The target was the bacterial pyrroloquinoline quinone biosynthesis peptide chaperone PqqD (residues cited without a prefix): MPDTSATWRPRLASKARLRWDNVEKRHMLVFPEAALLLNETAAEILKLCDGERTVEEIVNTLAHQFVGTDRTLMAEEVMDLLTRIRTRGLLET

The starting antibody Fv (heavy chain H:, light chain L:, each numbered sequentially) was: VH: QVKLQQSGAEFVKAGASVKLSCKTSGYFRLGSDIHWVKQSPGQGLEWIGEISPRKGTTNYNQKFKGKATLTVDKSSSTAYMHLNSLTSEDSAVYYCTSDIFGPLSWGQGTTVTVSS VL: DIELTQSPLSLPVSLGDQASISCTSSQSHGRSRWSYSVHWYLQKPGQSPKLLIYTTSLRESGVPDRFSGSGSGTDFTLKISRVEAADLGIYFCSQLVFKIYTFGGGTKLEIK

The two are predicted to dock like this:
């Protein structure tokens, strides 16, 4: 099945953990060799990546929090983020 | 992809202030953080600070506290940097960048030239 | 204070050479189980920096596979397997640590 915003239900890979870090005052995506420091929006997107939501549903959840937001542009940026995270092997296949 | 359009070159006298702008291509609210970076002639890149467009919260490099003030206008999807009390040391190219987990794109830069 | 030290500062090459650029973080933060990621940019003459490599080893869309990034801990490397004229310019690394975004001093890749 090709991945689209309507069909893909992203889930963090088992080796990756989303953690709050008190030193950096940011969420991190932590895995065996390294950590990614996340901005607030990236952390909110990844918190929703539990395998239960399509990308479209993630966008809808975020869009209710933002006034005047273009849903098409939001979907593009969420897909771009998740594709970059998947390329690193940090999302389940 | 977020695109960043910066305002044009500034030619100003020492002691003056300048306000630089950085307009995003519309996806401001999900919110790549906006960073500002200084590049002096013959020098490397210095991070000035960041602003979260969602909440307007800022974080500054201590070197630039008091020199730079970062703001956003959500309605126009535009971030601003105000530089006060300009000196010749402030002559530089100033970039805005956006990120989610590191700068993904850079504006074209705004040259500020400060004359005595 | 976190510093990123790039080496060399100037890297003269012939076209077709392999090039290797080092970025070393001072990292006085005591994190022993993982390392902060590094990002790499190329700034061509008269242009703004452009992202090449993010998260230490991932190529940005449109970046040729002759560019590769690696590293962990405090030591990071950008390699170009076969330098082309389009690759000439100044390379910068960056890192976000302790709420501070830090840039390396730059490496000028230029023709011998």
């Amino acid at each position: 099945m090709p991945d689209t915003s309507a069909t893909w239900r992203p889930r963090l890979a088992s080796k990756a953990r989303l953690r709050w870090d008190n030193v950096e005052k940011r969420h991190m995506l932590v895995f065996p060799e390294a950590a990614l420091l996340l901005n607030e929006t990236a952390a909110e997107i990844l918190k929703l990546c539990d395998g239960e939501r399509t990308v479209e549903e993630i966008v809808n959840t975020l869009a209710h929090q933002f006034v005047g937001t273009d849903r098409t542009l939001m979907a593009e940026e969420v897909m771009d983020l998740l594709t970059r995270i998947r390329t690193r092997g940090l999302l389940e296949t | 992809q977020v695109k960043l359009q910066q305002s044009g070159a500034e030619f100003v006298k020492a002691g003056a202030s300048v306000k630089l702008s950085c307009k995003t291509s519309g996806y401001f609210r999900l919110g790549s953080d906006i960073h500002w970076v200084k590049q002096s002639p013959g020098q490397g890149l210095e991070w000035i600070g960041e602003i979260s467009p969602r909440k307007g919260t800022t974080n500054y490099n201590q070197k630039f506290k008091g020199k730079a003030t970062l703001t956003v206008d959500k309605s126009s999807s535009t971030a601003y940097m105000h530089l006060n009390s300009l000196t010749s040391e402030d002559s530089a190219v100033y970039y805005c960048t956006s990120d989610i987990f590191g700068p993904l794109s850079w504006g074209q830069g705004t040259t500020v030239t400060v004359s005595s | 204070d976190i510093e990123l030290t790039q080496s060399p500062l100037s890297l003269p090459v012939s076209l077709g050479d392999q090039a290797s650029i080092s970025c070393t973080s001072s990292q006085s933060h005591g994190r022993s189980r993982w390392s902060y990621s590094v990002h790499w940019y190329l700034q061509k003459p008269g242009q703004s920096p452009k992202l090449l490599i993010y998260t230490t080893s991932l190529r940005e869309s449109g970046v040729p596979d002759r560019f590769s990034g690696s590293g962990s801990g405090t030591d990071f490397t950008l390699k170009i397997s076969r330098v082309e004229a389009a690759d000439l310019g100044i390379y910068f690394c960056s890192q976000l640590v302790f709420k501070i975004y830090t840039f390396g001093g730059g490496t000028k890749l230029e023709i011998k």

All structures and effects on binding described here came from computation rather than experiment.

Round 1 introduced L:Y36I/L:F98N into the starting design, and predicted binding was reduced. L:Y36 had hydrogen-bonded to E24 and packed against E24 and L37, whereas the shorter isoleucine, lacking a hydroxyl, made no stable contact. L:N98 kept the backbone hydrogen bond to E24 but lost the phenylalanine's contact with V23. Either loss could have been responsible, and neither change was kept.

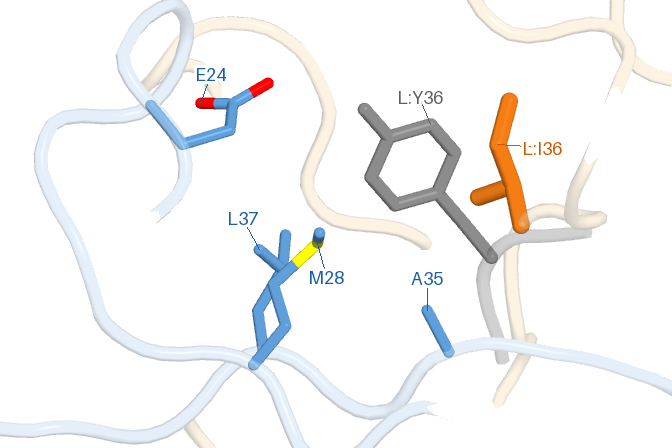
L:Y36I with E24, M28, A35 and L37, showing the old side chain in gray, the new in orange and target residues in blue. Only one of the repeated predictions is pictured each time, with dashes for its possible hydrogen bonds; the discussion ignores those that don't recur across predictions.

Round 2 tested H:F101L/H:P103T, and the modelled interaction became much stronger. In CDR-H3, H:F101 had lain against L38, L81, R84 and I85; leucine retained the hydrophobic helix residues L81 and I85. H:T103 only grazed R84 and R88, where proline had made no lasting contact. The binder shifted, bringing H:Y27 onto L81 and into a hydrogen bond with D80, while light-chain polar contacts with D21, E24 and E33 disappeared. The gain may have come from this repositioning, though neither change was tested alone. This design became the parent.

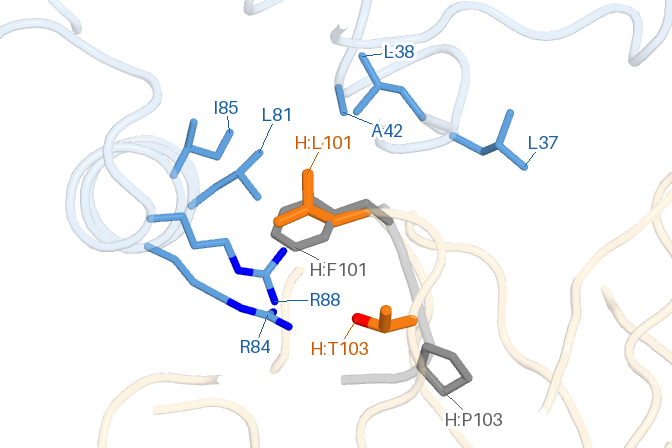
H:F101L/H:P103T with L37, L38, A42, L81, R84, I85 and R88.

With H:K55R/L:Y54N in round 3, computed binding fell sharply. H:R55 preserved the lysine's salt bridge to E40. The framework residue L:Y54 had packed against L36 and R88, but asparagine offered only a hydrogen bond to R88. The pose moved and H:Y27 left D80 and L81, possibly because the L:Y54 ring had helped brace the parent's orientation. The parent was retained.

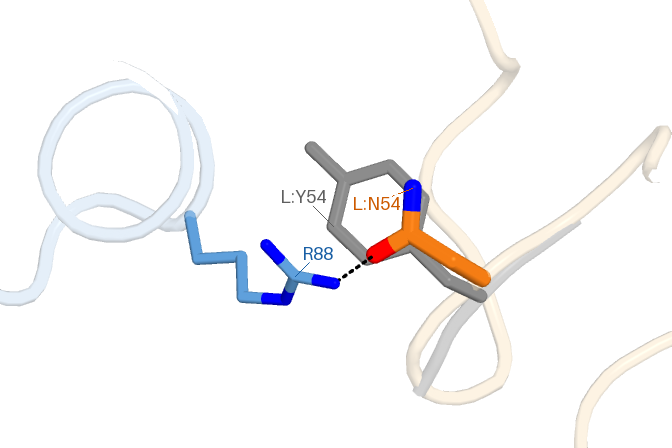
L:Y54N beside R88, with the old binder superimposed on the new pose.

Round 4, H:L30Y/H:R54P, ranked worse and was discarded. H:L30 in CDR-H1 had nestled among F66, E77, V78 and L81, while H:R54 in CDR-H2 had formed a salt bridge with E40 and hydrogen bonds with T41 and Q65. Neither replacement held a contact. Tyrosine was perhaps too bulky for its site, and proline could not supply arginine's polar bonds.

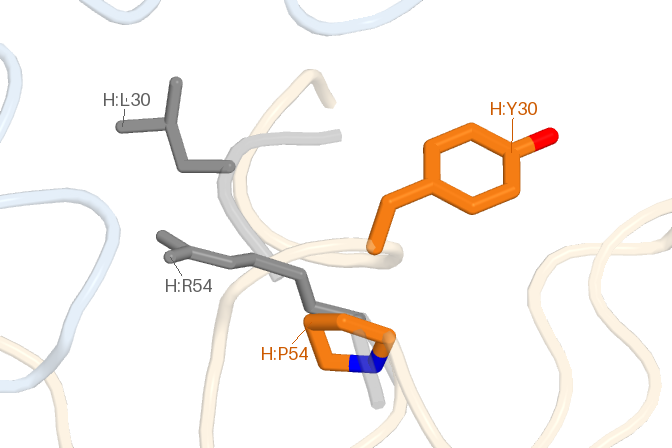
H:L30Y/H:R54P, with the old binder superimposed on the new pose and no target residue near enough to draw.

In round 5, H:F28K/L:F98L weakened the modelled interaction, so the parent stood. H:F28 had rested on V67 and made a backbone hydrogen bond to E77; lysine merely brushed E77, and H:Y27 lost its bond to D80. L:L98 reproduced the phenylalanine's contacts with V23 and E24, although elsewhere L:W34 left V30 and A34.

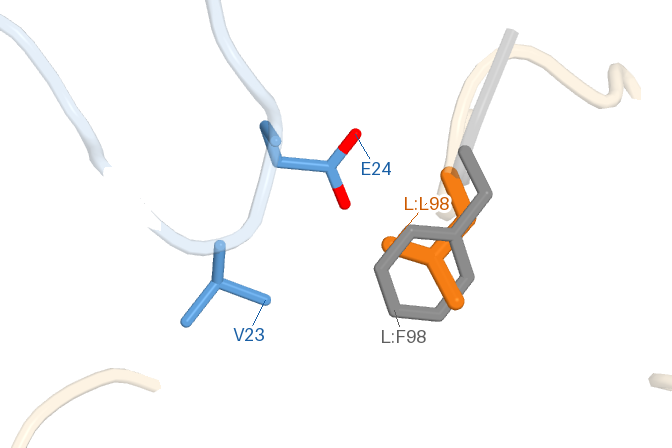
L:F98L with V23 and E24.

Round 6 made H:D99F/L:F98Y, leaving predicted binding essentially unchanged. H:D99 had scarcely reached N39, whereas phenylalanine packed against R26 and L37; L:Y98 behaved like the residue it replaced. New salt bridges joined H:D33 and H:E50 to R26, but the main-chain hydrogen bond between H:I100 and N39 was lost. Gains and losses may have cancelled, and the changes were not adopted.

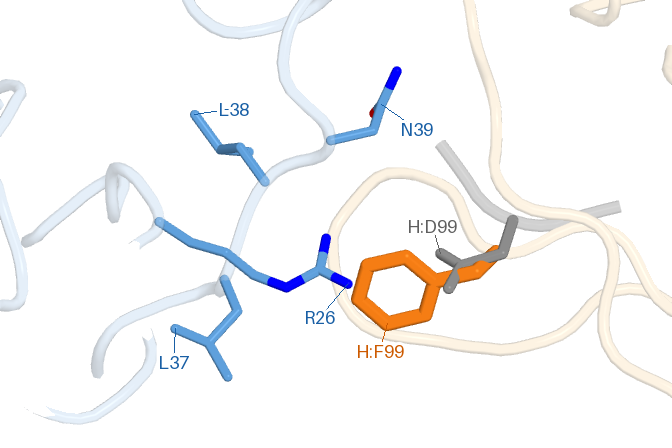
H:D99F with R26, L37, L38 and N39.

Round 7 combined H:L30I/L:Y36I, and predicted binding improved. H:I30 kept the backbone hydrogen bonds to T41 and E77 and the packing against F66, E77 and V78, exchanging L81 for T41 and M74. Its neighbour H:R29 gained a main-chain bond to G68, suggesting that the β-branched residue suited this largely hydrophobic site and settled the loop. L:Y36 had already lost its contacts in round 2, and isoleucine added none. Both changes passed into the new parent.

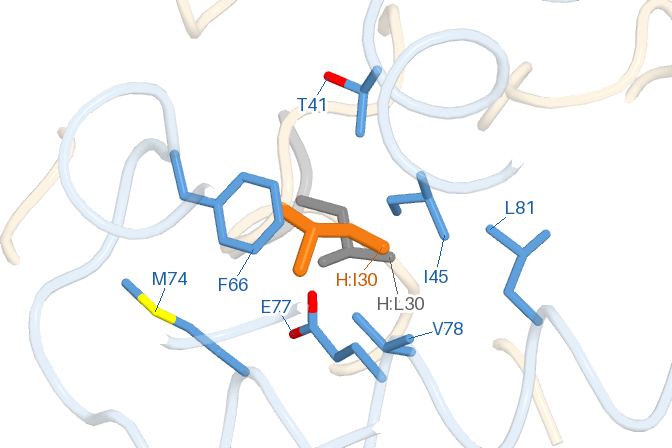
H:L30I among T41, I45, F66, M74, E77, V78 and L81.

After H:F28P/L:W34Y in round 8, the modelled interface deteriorated markedly, and the pair was rejected. L:Y34 covered R19, M28, V30 and A35 as tryptophan had. H:P28, however, gave up V67, and the adjacent H:Y27 lost D80 and L81. Removing the ring and constraining the backbone may have disturbed CDR-H1, although a cost from the smaller L:Y34 could not be excluded.

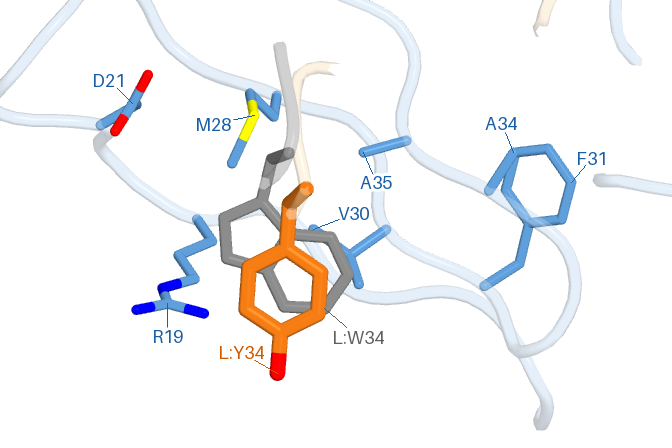
L:W34Y with R19, D21, M28, V30, F31, A34 and A35.

Round 9 tried H:F28L/L:Y54F, and computed binding went down. H:L28 made a backbone hydrogen bond to E77 but no longer met V67, and H:R29 lost its main-chain bonds to V67 and G68. Without the tyrosine hydroxyl, L:F54 stayed against R88 but not L36. New hydrogen bonds to R84 and R88 elsewhere apparently did not compensate, and the parent was kept.

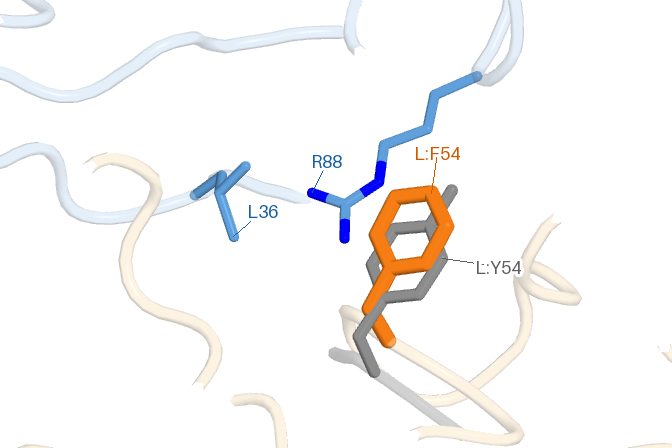
L:Y54F with L36 and R88.

The round 10 variant, H:F28Q/H:S32G, ranked far worse and was dropped. Polar glutamine did not replace the ring's contact with V67, while H:G32, like serine, only skimmed N39. H:Y27 lost D80 and H:R29 its bond to V67, consistent with a loosening of CDR-H1 to which flexible glycine could have contributed.

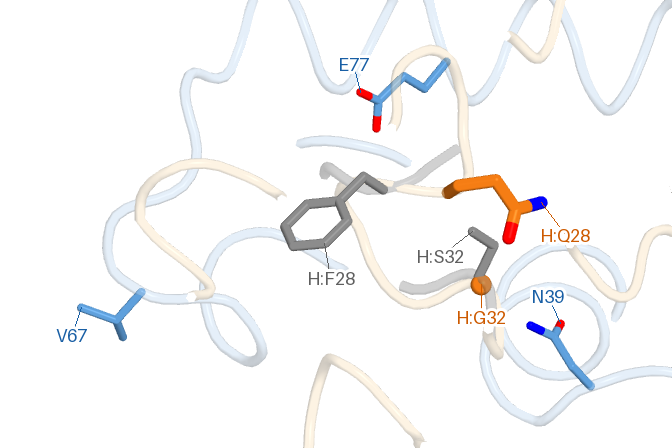
H:F28Q/H:S32G with N39, V67 and E77.

In round 11, H:F28I/L:S35Y reduced predicted binding. L:Y35 traded the serine's hydrogen bond to E24 for one to D21 and packed against D21, M28 and A35. H:I28 lost V67, and H:R29 again parted from the V67 and G68 backbone. As with leucine, hydrophobicity alone seemed insufficient to replace H:F28. Neither change was carried forward.

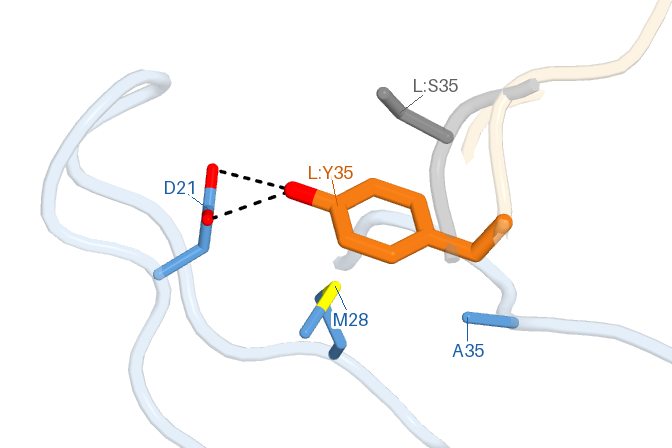
L:S35Y with D21, M28 and A35, the old binder superimposed on the new pose.

Round 12 brought H:D33Y/H:I100V, and the modelled interaction became much weaker. H:Y33 packed against R26 and N39, where aspartate had only approached N39. H:I100 had both bonded to the N39 main chain and rested on L81, but valine made just glancing contacts. The shorter side chain may have seated CDR-H3 less well, or the tyrosine may have crowded it. The parent remained in place.

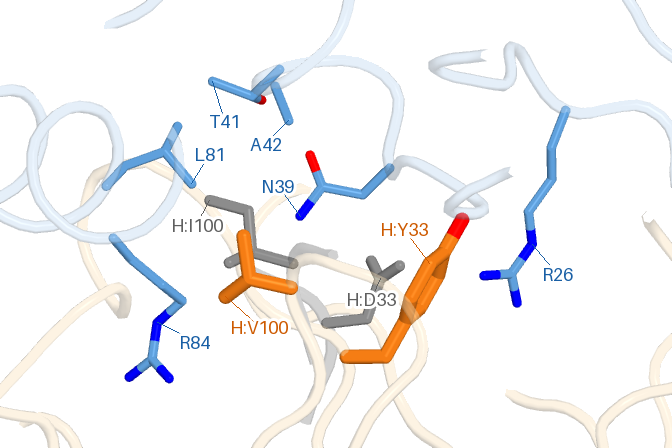
H:D33Y/H:I100V with R26, N39, T41, A42, L81 and R84.

With H:P53T/H:R54G in round 13, the modelled interface deteriorated, and the parent was retained. Both original residues had leaned on V67, and H:R54 had hydrogen-bonded to T41 and Q65. Neither replacement engaged the target. H:F28 and H:R29 also lost their hold on V67, suggesting that CDR-H1 and CDR-H2 gripped this target loop together.

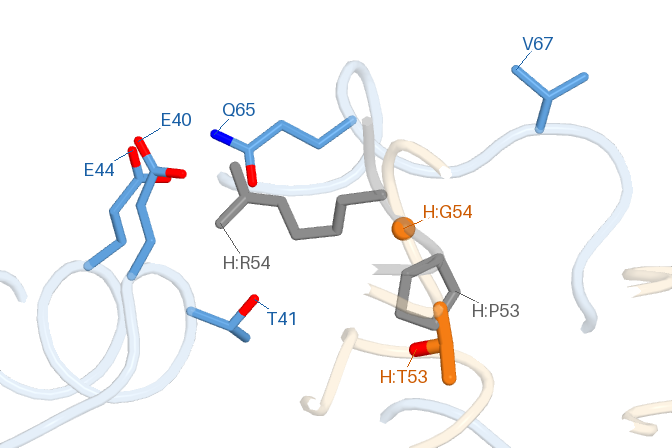
H:P53T/H:R54G with E40, T41, E44, Q65 and V67.

Round 14 examined H:G26P/L:F98N, which ranked worse and was set aside. H:P26 lost the glycine's marginal contact with E77, and L:N98 kept the backbone bond to E24 without the ring's packing. H:F28 and H:R29 lost contacts with the V67–G68 loop, perhaps because proline restricted the start of CDR-H1.

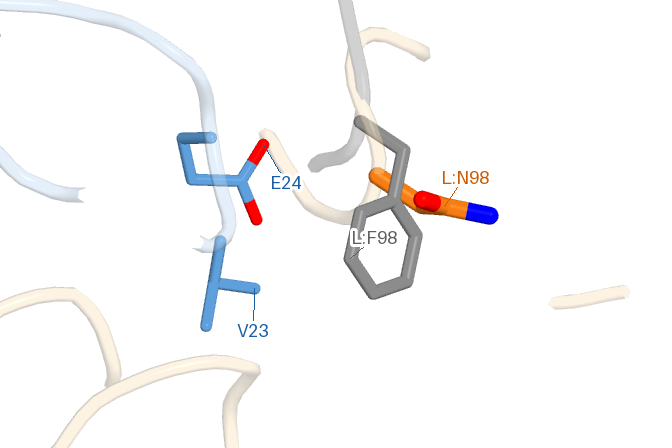
L:F98N with V23 and E24.

In round 15, H:G31N/H:I100H greatly reduced predicted binding. H:N31 preserved the glycine's backbone bond to N39 and added packing against A42. Histidine lost both isoleucine contacts, with N39 and L81, and hardly reached R84; H:Y27 also left D80 and L81. A polar ring probably suited the L81 surface poorly, though added bulk at H:31 may also have mattered. The pair was not kept.

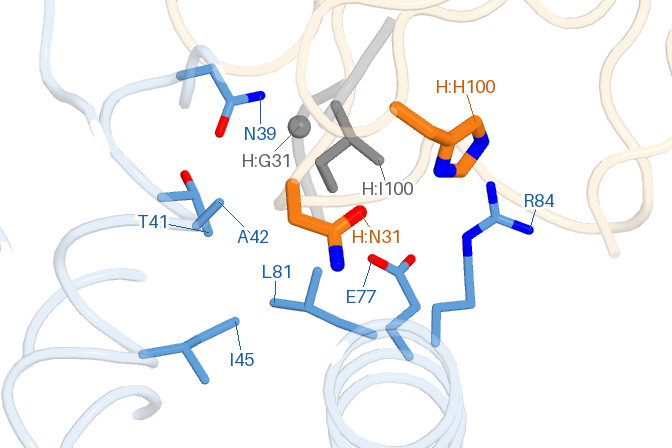
H:G31N/H:I100H with N39, T41, A42, I45, E77, L81 and R84, the old binder superimposed on the new pose.

Round 16 applied H:S32L/L:T55D, and computed binding dropped steeply. H:L32 lost the serine's faint contact with N39. L:T55 had rested on A34, whereas aspartate formed a salt bridge with R88. The pose shifted and H:Y27 came away from D80 and L81, so the new charge pair seemingly could not offset the rearrangement. The parent stood.

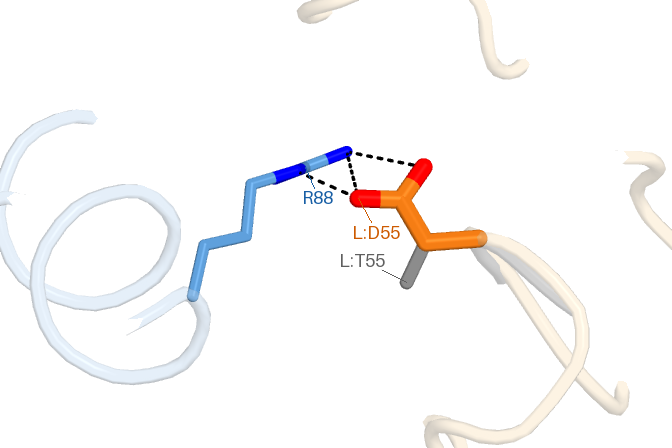
L:T55D beside R88, with the old binder superimposed on the new pose.

The best design was that of round 7, carrying H:L30I/H:F101L/H:P103T/L:Y36I. It ranked far better than the start, and its interface was predicted with confidence.

Its sequence was: VH: QVKLQQSGAEFVKAGASVKLSCKTSGYFRIGSDIHWVKQSPGQGLEWIGEISPRKGTTNYNQKFKGKATLTVDKSSSTAYMHLNSLTSEDSAVYYCTSDILGTLSWGQGTTVTVSS VL: DIELTQSPLSLPVSLGDQASISCTSSQSHGRSRWSISVHWYLQKPGQSPKLLIYTTSLRESGVPDRFSGSGSGTDFTLKISRVEAADLGIYFCSQLVFKIYTFGGGTKLEIK

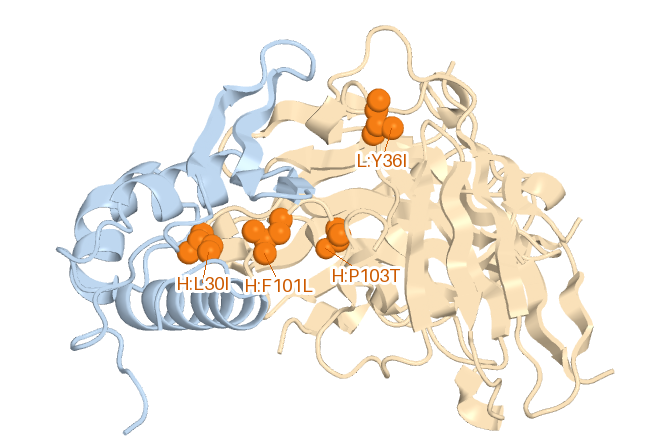
The final complex, with the target pale blue, the binder pale orange and side chains differing from the start as orange spheres.

Overall, the predictions favored a binder anchored through its heavy-chain loops, although paired changes left individual preferences as inferences. In CDR-H1, they favored tyrosine at H:27 to bond with D80 and cover L81, phenylalanine at H:28 against V67, the H:R29 backbone paired with V67 and G68, and a branched aliphatic residue at H:30 beside F66, M74 and V78. CDR-H2 was best served by H:P53 on V67, H:R54 bonding to T41 and Q65, and a positive charge at H:55 facing E40. In CDR-H3, the preference was for isoleucine at H:100, bonded through its backbone to N39, and leucine at H:101 on L81 and I85, together with threonine at H:103. Light-chain aromatics completed the interface, L:W34 over M28, V30 and A35, and L:Y54 against L36 and R88. The predictions argued against replacing H:F28, H:R54 or H:I100, placing proline in CDR-H1 or a large ring at H:30, and gaining peripheral contacts at the expense of the CDR-H1 grip.